# Mutating a minibinder against a bacterial ASCH domain-containing protein

The target is a bacterial ASCH domain-containing protein.

Target sequence: MEEQSQIYLDTYLSSLSESERKKYQSFSSDYFCADEHNANLCAELIRIGQKTATCSLNYWYESDEEPMPTVGHLLVVVDWNGKPICIVEIDSVEKCKYSEVTAEFAYAEGEGDRSLKWWRKAHWDFFAKECIELGIEPNENMVLVLERFHVVHQ

Starting binder sequence: KKEELQRYIERINEDRLPSLLERLKEIAKEYNFKIYFKKEENPRRLDIELISPDEDLTVIIRIRPGFDGRYVVEYEIEEA

All structures and binding changes here come from computational predictions of each variant's interface, and none has been measured.

## The binder's loop at position 41

Applied to the starting binder, glutamate 41 to arginine is predicted to favor binding strongly. The glutamate, in a loop after the first strand, has no consistent contact with the target. Arginine forms a salt bridge with target Asp30, and both hydrogen bonds to and packs against target Tyr31. Trading a negative charge for a long, positive side chain plausibly suits this acidic spot, even though binder Glu40 now sits near the like charge of target Glu2. This mutant becomes the incumbent, the best design so far, on which the next is built.

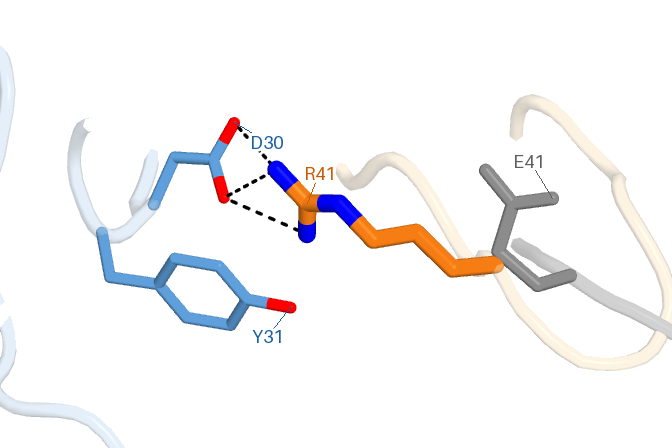
Glutamate 41 to arginine beside target Asp30 and Tyr31, with the old side chain in gray, the new one in orange and target residues in blue. The close-ups each come from a single predicted structure, whose polar contacts are dashed; the text counts only contacts that most of the models share.

The predicted outcome of arginine 41 to asparagine with leucine 46 to lysine is a much less stable complex. No reliable pose emerges, so only the old contacts can guide us. Asparagine is short and neutral and cannot form the salt bridge to target Asp30, while lysine puts a charge where the second strand rested a leucine on target Pro67. Either could be responsible, and the incumbent stays.

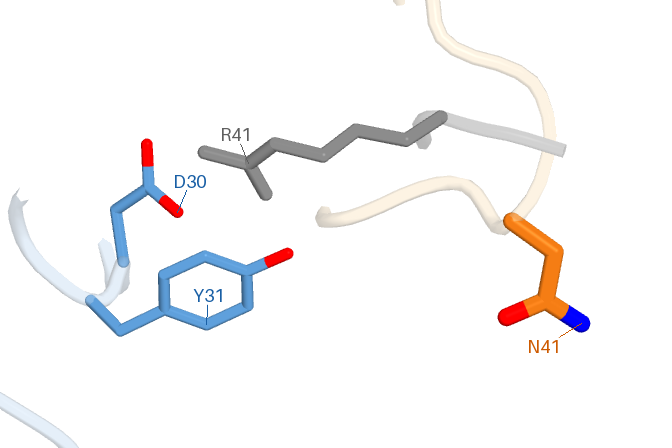
Arginine 41 to asparagine near target Asp30 and Tyr31, with the mutant overlaid on the earlier pose.

## Around the edges of the interface

With glutamate 49 to arginine and proline 53 to aspartate, predicted affinity for the target increases. Position 49, in the second strand, makes no lasting contact before or after. Position 53, in the following loop, goes from no contact to grazing target Lys22. Opposite charges may help there, but such thin contacts do not really explain the gain. Both mutations are carried forward.

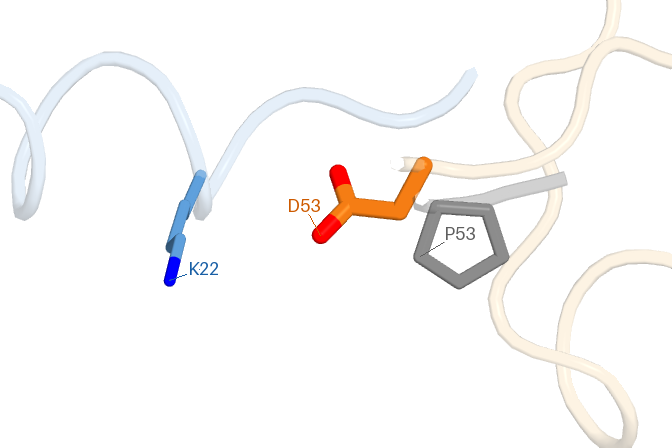
Proline 53 to aspartate, shown with target Lys22.

Three changes are made to the binder: proline 18 to glycine, phenylalanine 33 to leucine and serine 52 to leucine. The result is a steep decline in predicted binding, with no trustworthy pose. In the incumbent, Pro18 in the second helix and Ser52 in the second strand have no regular target contact, and Phe33 in the first strand only brushes target Gln25. Lost contacts therefore say little, though a flexible glycine might loosen the helix. None of the three is kept.

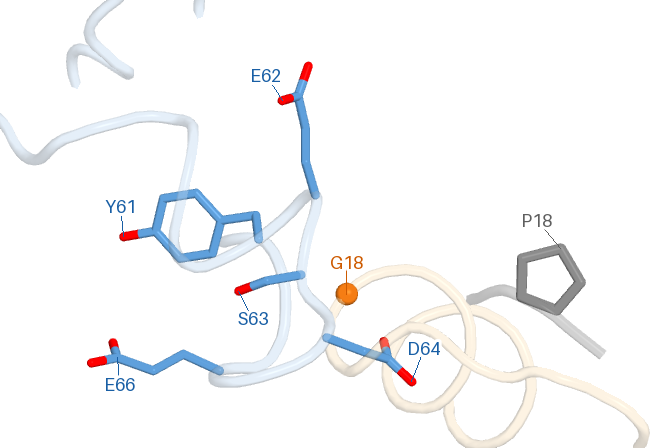
Proline 18 to glycine near target Ser63, Asp64 and Glu66, superimposed on the earlier pose.

Modelled engagement of the target wanes sharply with arginine 41 to tyrosine plus tyrosine 71 to valine. Tyr41 hydrogen bonds to target Asp30 but gives up the salt bridge and the packing on target Tyr31. In the fourth strand, Tyr71 packs on and hydrogen bonds to target Glu65, whereas the small valine only skims target Asp64. Binder Lys39 picks up a salt bridge to Asp30, apparently too little compensation, and the second helix loses several contacts. The incumbent holds.

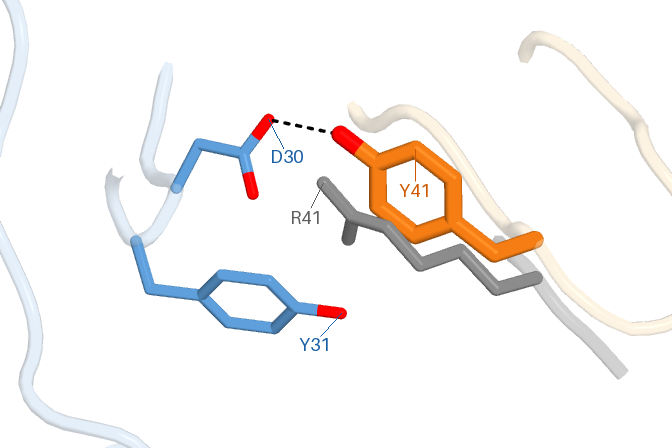
Arginine 41 to tyrosine, with target Asp30 and Tyr31.

## The first strand and its neighbors

Applied to the incumbent, lysine 25 to leucine, phenylalanine 37 to tyrosine and lysine 39 to tyrosine are together predicted to favor binding. In the second helix, position 25 gives up hydrogen bonds to target Thr70 and the backbone of target Met68, leaving a leucine that hardly reaches target Ser26.

In the first strand, Tyr37 keeps its backbone pairing with target Phe27, while its side chain moves off target Pro67 to lie against Phe27, Ser28 and His73. Tyr39 exchanges the lysine's salt bridge with target Glu66 for packing on Pro67 and a hydrogen bond to the backbone of target Glu65. Tyrosine offers both a flat face and a hydroxyl, which may suit this partly polar surface. The credit cannot be divided here, and all three enter the new incumbent.

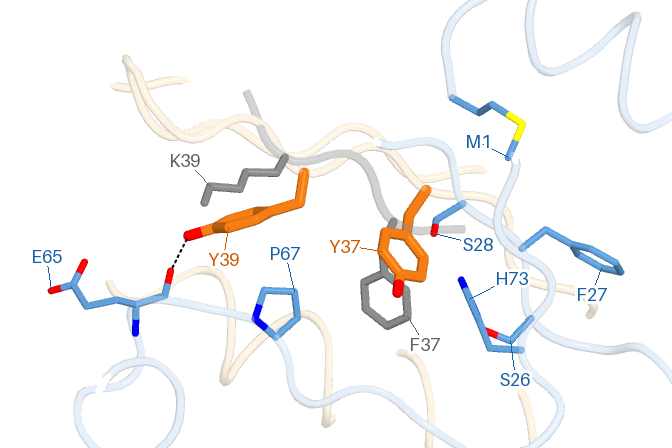
Phenylalanine 37 to tyrosine and lysine 39 to tyrosine, with target Phe27, Ser28, Glu65, Pro67 and His73.

Combining glutamate 22 to tryptophan, lysine 38 to histidine and arginine 41 to lysine greatly destabilizes the modelled complex. In the second helix, position 22 swaps a hydrogen bond to the target's Met68 backbone for one from its own backbone to target Asp64. On the first strand, His38 still bonds to the backbone of target Ser29 but lacks the lysine's salt bridge to Asp30. Lys41 leaves target Asp30 and Glu66 for target Trp60 and Glu130. Asp30 thus loses both positive partners, a likely cost, and the mutant is dropped.

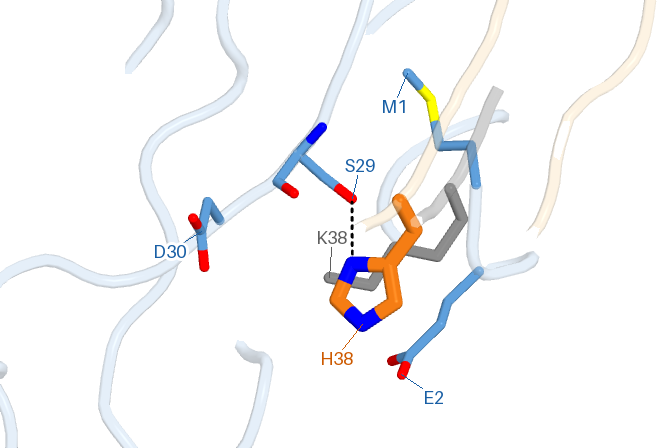
Lysine 38 to histidine beside target Ser29 and Asp30.

For the mutant with glutamate 22 to tyrosine, lysine 38 to arginine and arginine 44 to phenylalanine, predicted affinity decreases greatly. There is no dependable pose to inspect. Arginine preserves the charge at 38, but the rings replace Glu22's bond to the target's Met68 backbone and the loop residue Arg44, which grips target Glu65 through a salt bridge, packing and a hydrogen bond to its backbone. Phenylalanine can supply neither polar interaction. The incumbent is unchanged.

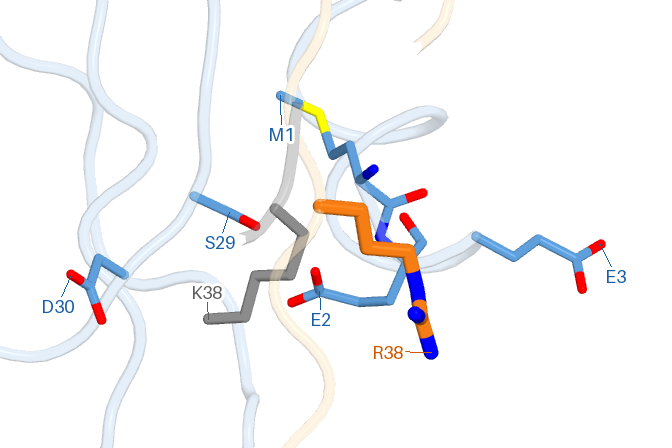
Lysine 38 to arginine near target Glu2, Ser29 and Asp30, overlaid on the earlier pose.

Next come tyrosine 37 to phenylalanine, tyrosine 39 to glutamate and arginine 49 to glutamate. Predicted binding declines heavily, with no convincing pose. Two of these restore starting residues, removing the hydroxyl at 37 and an arginine that only grazes target Gln6. The third replaces the ring on target Pro67 with a negative charge near target Glu65 and Glu66. Repulsion is a reasonable suspicion, but it is not isolated. All three are discarded.

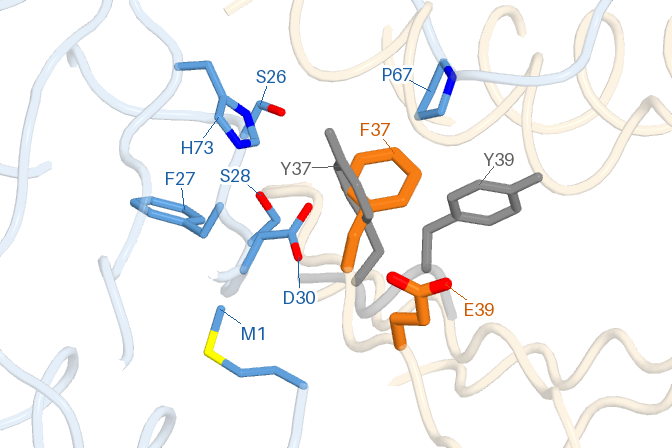
Tyrosine 37 to phenylalanine and tyrosine 39 to glutamate, placed on the earlier pose with target Phe27, Asp30, Pro67 and His73.

## The strand pairing at target Gln25

Predicted engagement persists essentially unchanged with isoleucine 35 to methionine. This first-strand residue pairs backbone to backbone with target Gln25 and Phe27, and methionine keeps those bonds. It loses the packing on target Ser26, which binder Leu25 takes up. The backbone seems to matter more than the exact hydrophobic side chain. With nothing gained, the incumbent keeps Ile35.

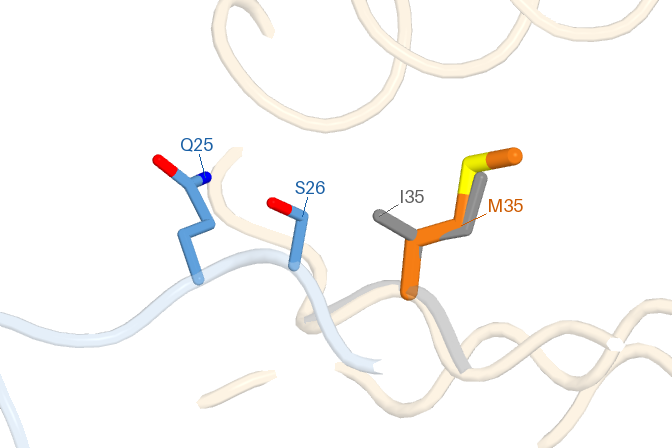
Isoleucine 35 to methionine next to target Gln25 and Ser26.

Applied to the incumbent, phenylalanine 33 to leucine with lysine 34 to methionine is binding-neutral in the prediction. Leu33 retains the backbone hydrogen bond to target Gln25. Met34 loses the lysine's bonds to the backbones of target Arg21 and Tyr24, but still packs on target Phe27 and adds Gln25. Elsewhere, binder Tyr37 gains a hydrogen bond to target His73, so gains and losses may cancel. Neither mutation is adopted. Since Leu33 is tolerated here, Gly18 or Leu52 looks the likelier cause of the earlier triple mutant's decline.

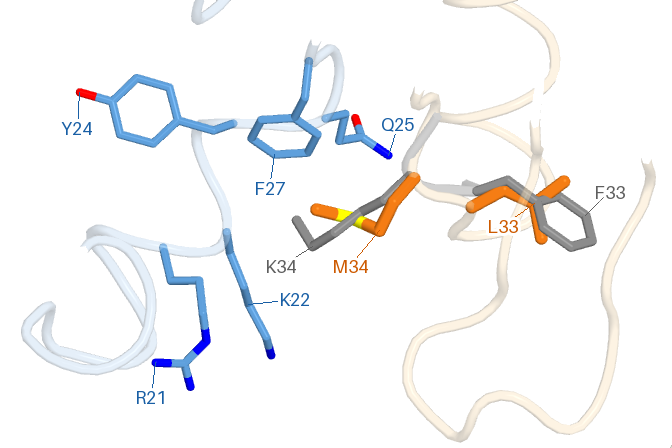
Lysine 34 to methionine and phenylalanine 33 to leucine, with target Arg21, Tyr24, Gln25 and Phe27.

Pairing phenylalanine 33 to leucine with isoleucine 35 to methionine leaves the computed complex about as stable as before. Both positions keep their backbone bonds to the target strand, and Met35 again gives up packing on target Ser26. Other contacts shuffle without a net effect. This supports the idea that main-chain pairing does the work here, and the incumbent remains.

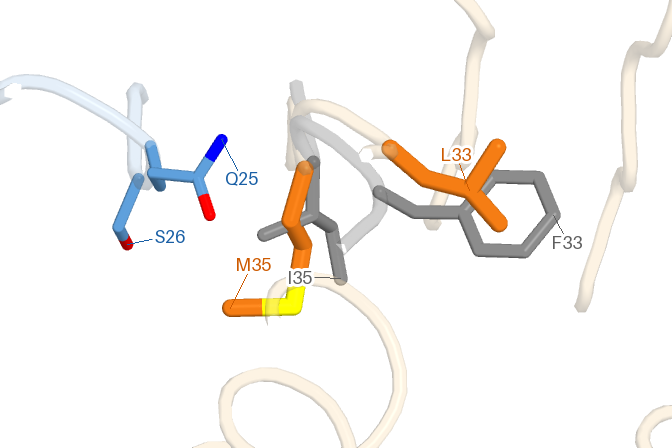
Isoleucine 35 to methionine and phenylalanine 33 to leucine, with target Gln25 and Ser26.

## The target's acidic loop and the adjoining strand

The arginine 44 to tyrosine mutant's predicted affinity decreases sharply, and it yields no credible pose. Tyrosine can pack and donate a hydrogen bond, but it cannot replace the salt bridge to target Glu65. As a single mutation, this shows that Arg44 matters to the prediction, probably through its charge and reach. It could also account for the decline of the earlier mutant carrying Phe44. The arginine stays.

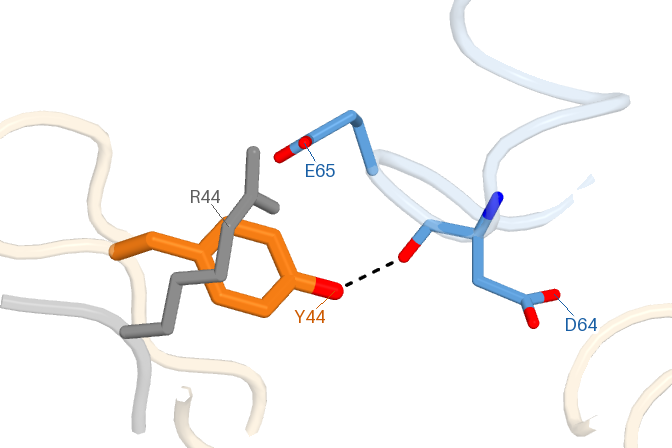
Arginine 44 to tyrosine beside target Asp64 and Glu65.

The binder next receives phenylalanine 33 to asparagine and tyrosine 39 to methionine. The outcome is a large decline in predicted binding, without a well-defined pose. Methionine lacks the ring that lies on target Pro67 and the hydroxyl available to the Glu65 backbone. Position 33 contacts the target through its backbone, but a polar asparagine might unsettle the binder's own packing where leucine does not. The two effects cannot be separated, and neither mutation is kept.

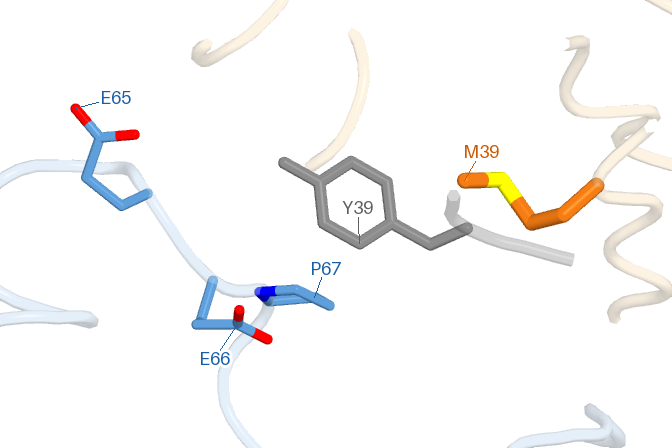
Tyrosine 39 to methionine near target Glu65, Glu66 and Pro67, superimposed on the earlier pose.

With tyrosine 37 to phenylalanine alone, modelled engagement wanes. The backbone pairing with target Phe27 survives, as does packing on target Ser28 and His73, but the packing on Phe27 goes. Only a hydroxyl is removed, so that group presumably helps seat the ring, although it makes no steady hydrogen bond in the incumbent. Tyr37 is retained, and it probably contributed to the gain when it arrived with Leu25 and Tyr39.

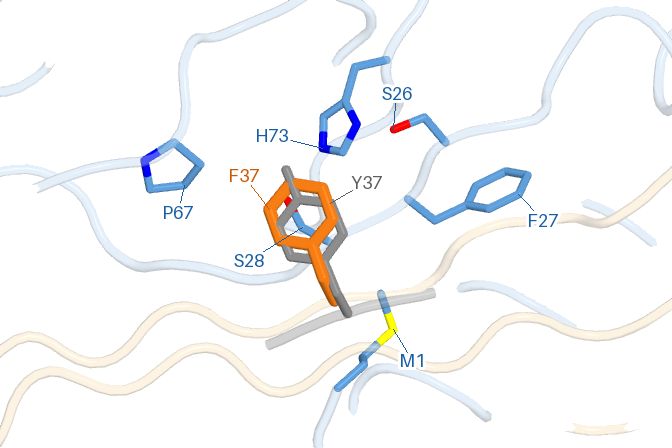
Tyrosine 37 to phenylalanine among target Phe27, Ser28, Pro67 and His73.

## The binder's second helix

Applied to the incumbent, proline 18 to leucine is predicted to disfavor binding strongly. In this background, Pro18 nestles against target Asp64, Glu65, Glu66 and Pro67. Leucine makes no lasting contact and the binder shifts, pulling Leu21 off target Pro67 and breaking the backbone bonds from Ala28 and Phe33 to target Gln25. Proline's compact, rigid ring may both fit the target loop and shape the helix, which would also square with the Gly18 result. The mutation is rejected.

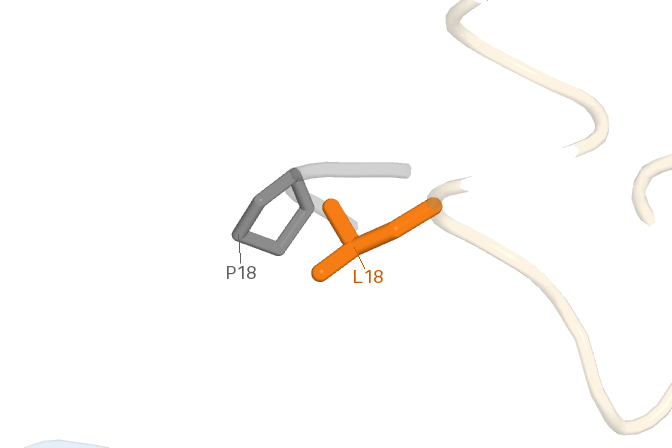
Proline 18 to leucine, with the old binder laid onto the new pose and no target residue close enough to draw.

The outcome of proline 18 to phenylalanine with glutamate 22 to aspartate is a severely destabilized predicted complex, with no pose to rely on. Phenylalanine is bulkier still than leucine and also lacks proline's backbone constraint. The shorter aspartate may fail to reach the target's Met68 backbone, but losing Pro18 could be enough by itself. The incumbent stands.

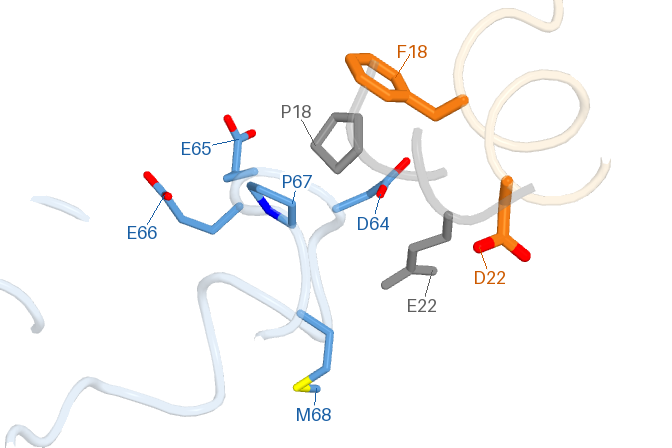
Proline 18 to phenylalanine and glutamate 22 to aspartate, overlaid on the earlier pose with target Asp64 through Met68.

## The whole interface

The best design overall carries Leu25, Tyr37, Tyr39, Arg41, Arg49 and Asp53. Its interface is confidently modelled, and it is predicted to bind far better than the starting binder.

Final sequence: KKEELQRYIERINEDRLPSLLERLLEIAKEYNFKIYYKYERNPRRLDIRLISDDEDLTVIIRIRPGFDGRYVVEYEIEEA

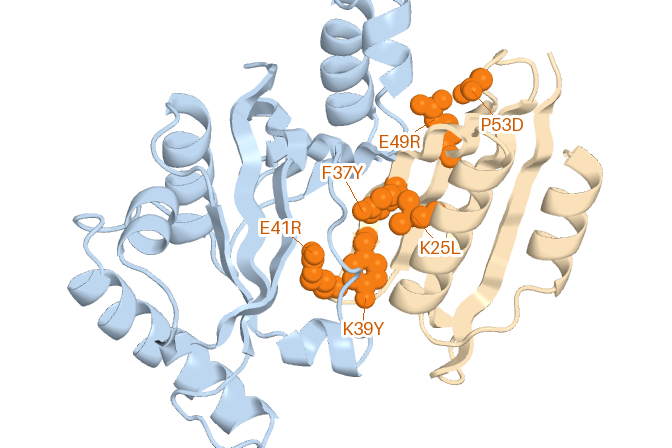
The final complex, with the target in pale blue, the binder in pale orange and side chains that differ from the start as orange spheres.

The predictions favor a binder that pairs its first strand with target Gln25 and Phe27 through the backbones of positions 33, 35 and 37. Hydrophobic swaps are tolerated at 33 and 35, and methionine appears acceptable at 34. Tyrosine is preferred over phenylalanine at 37, against target Phe27, Ser28 and His73. Tyrosine also seems to suit 39, over target Pro67, though it is never tested alone.

The target's acidic residues call for positive partners, above all binder Arg41 at Asp30 and Glu66, and binder Arg44 at Glu65. The helix does best with proline at 18 against the target's Asp64 to Pro67 stretch. Binder Lys38 and Glu22 are worth keeping too, on weaker evidence from combined mutations. The predictions argue against glutamate at 41, an aromatic ring at 44 and replacing Pro18, and more tentatively against a negative charge at 39 or a polar residue at 33.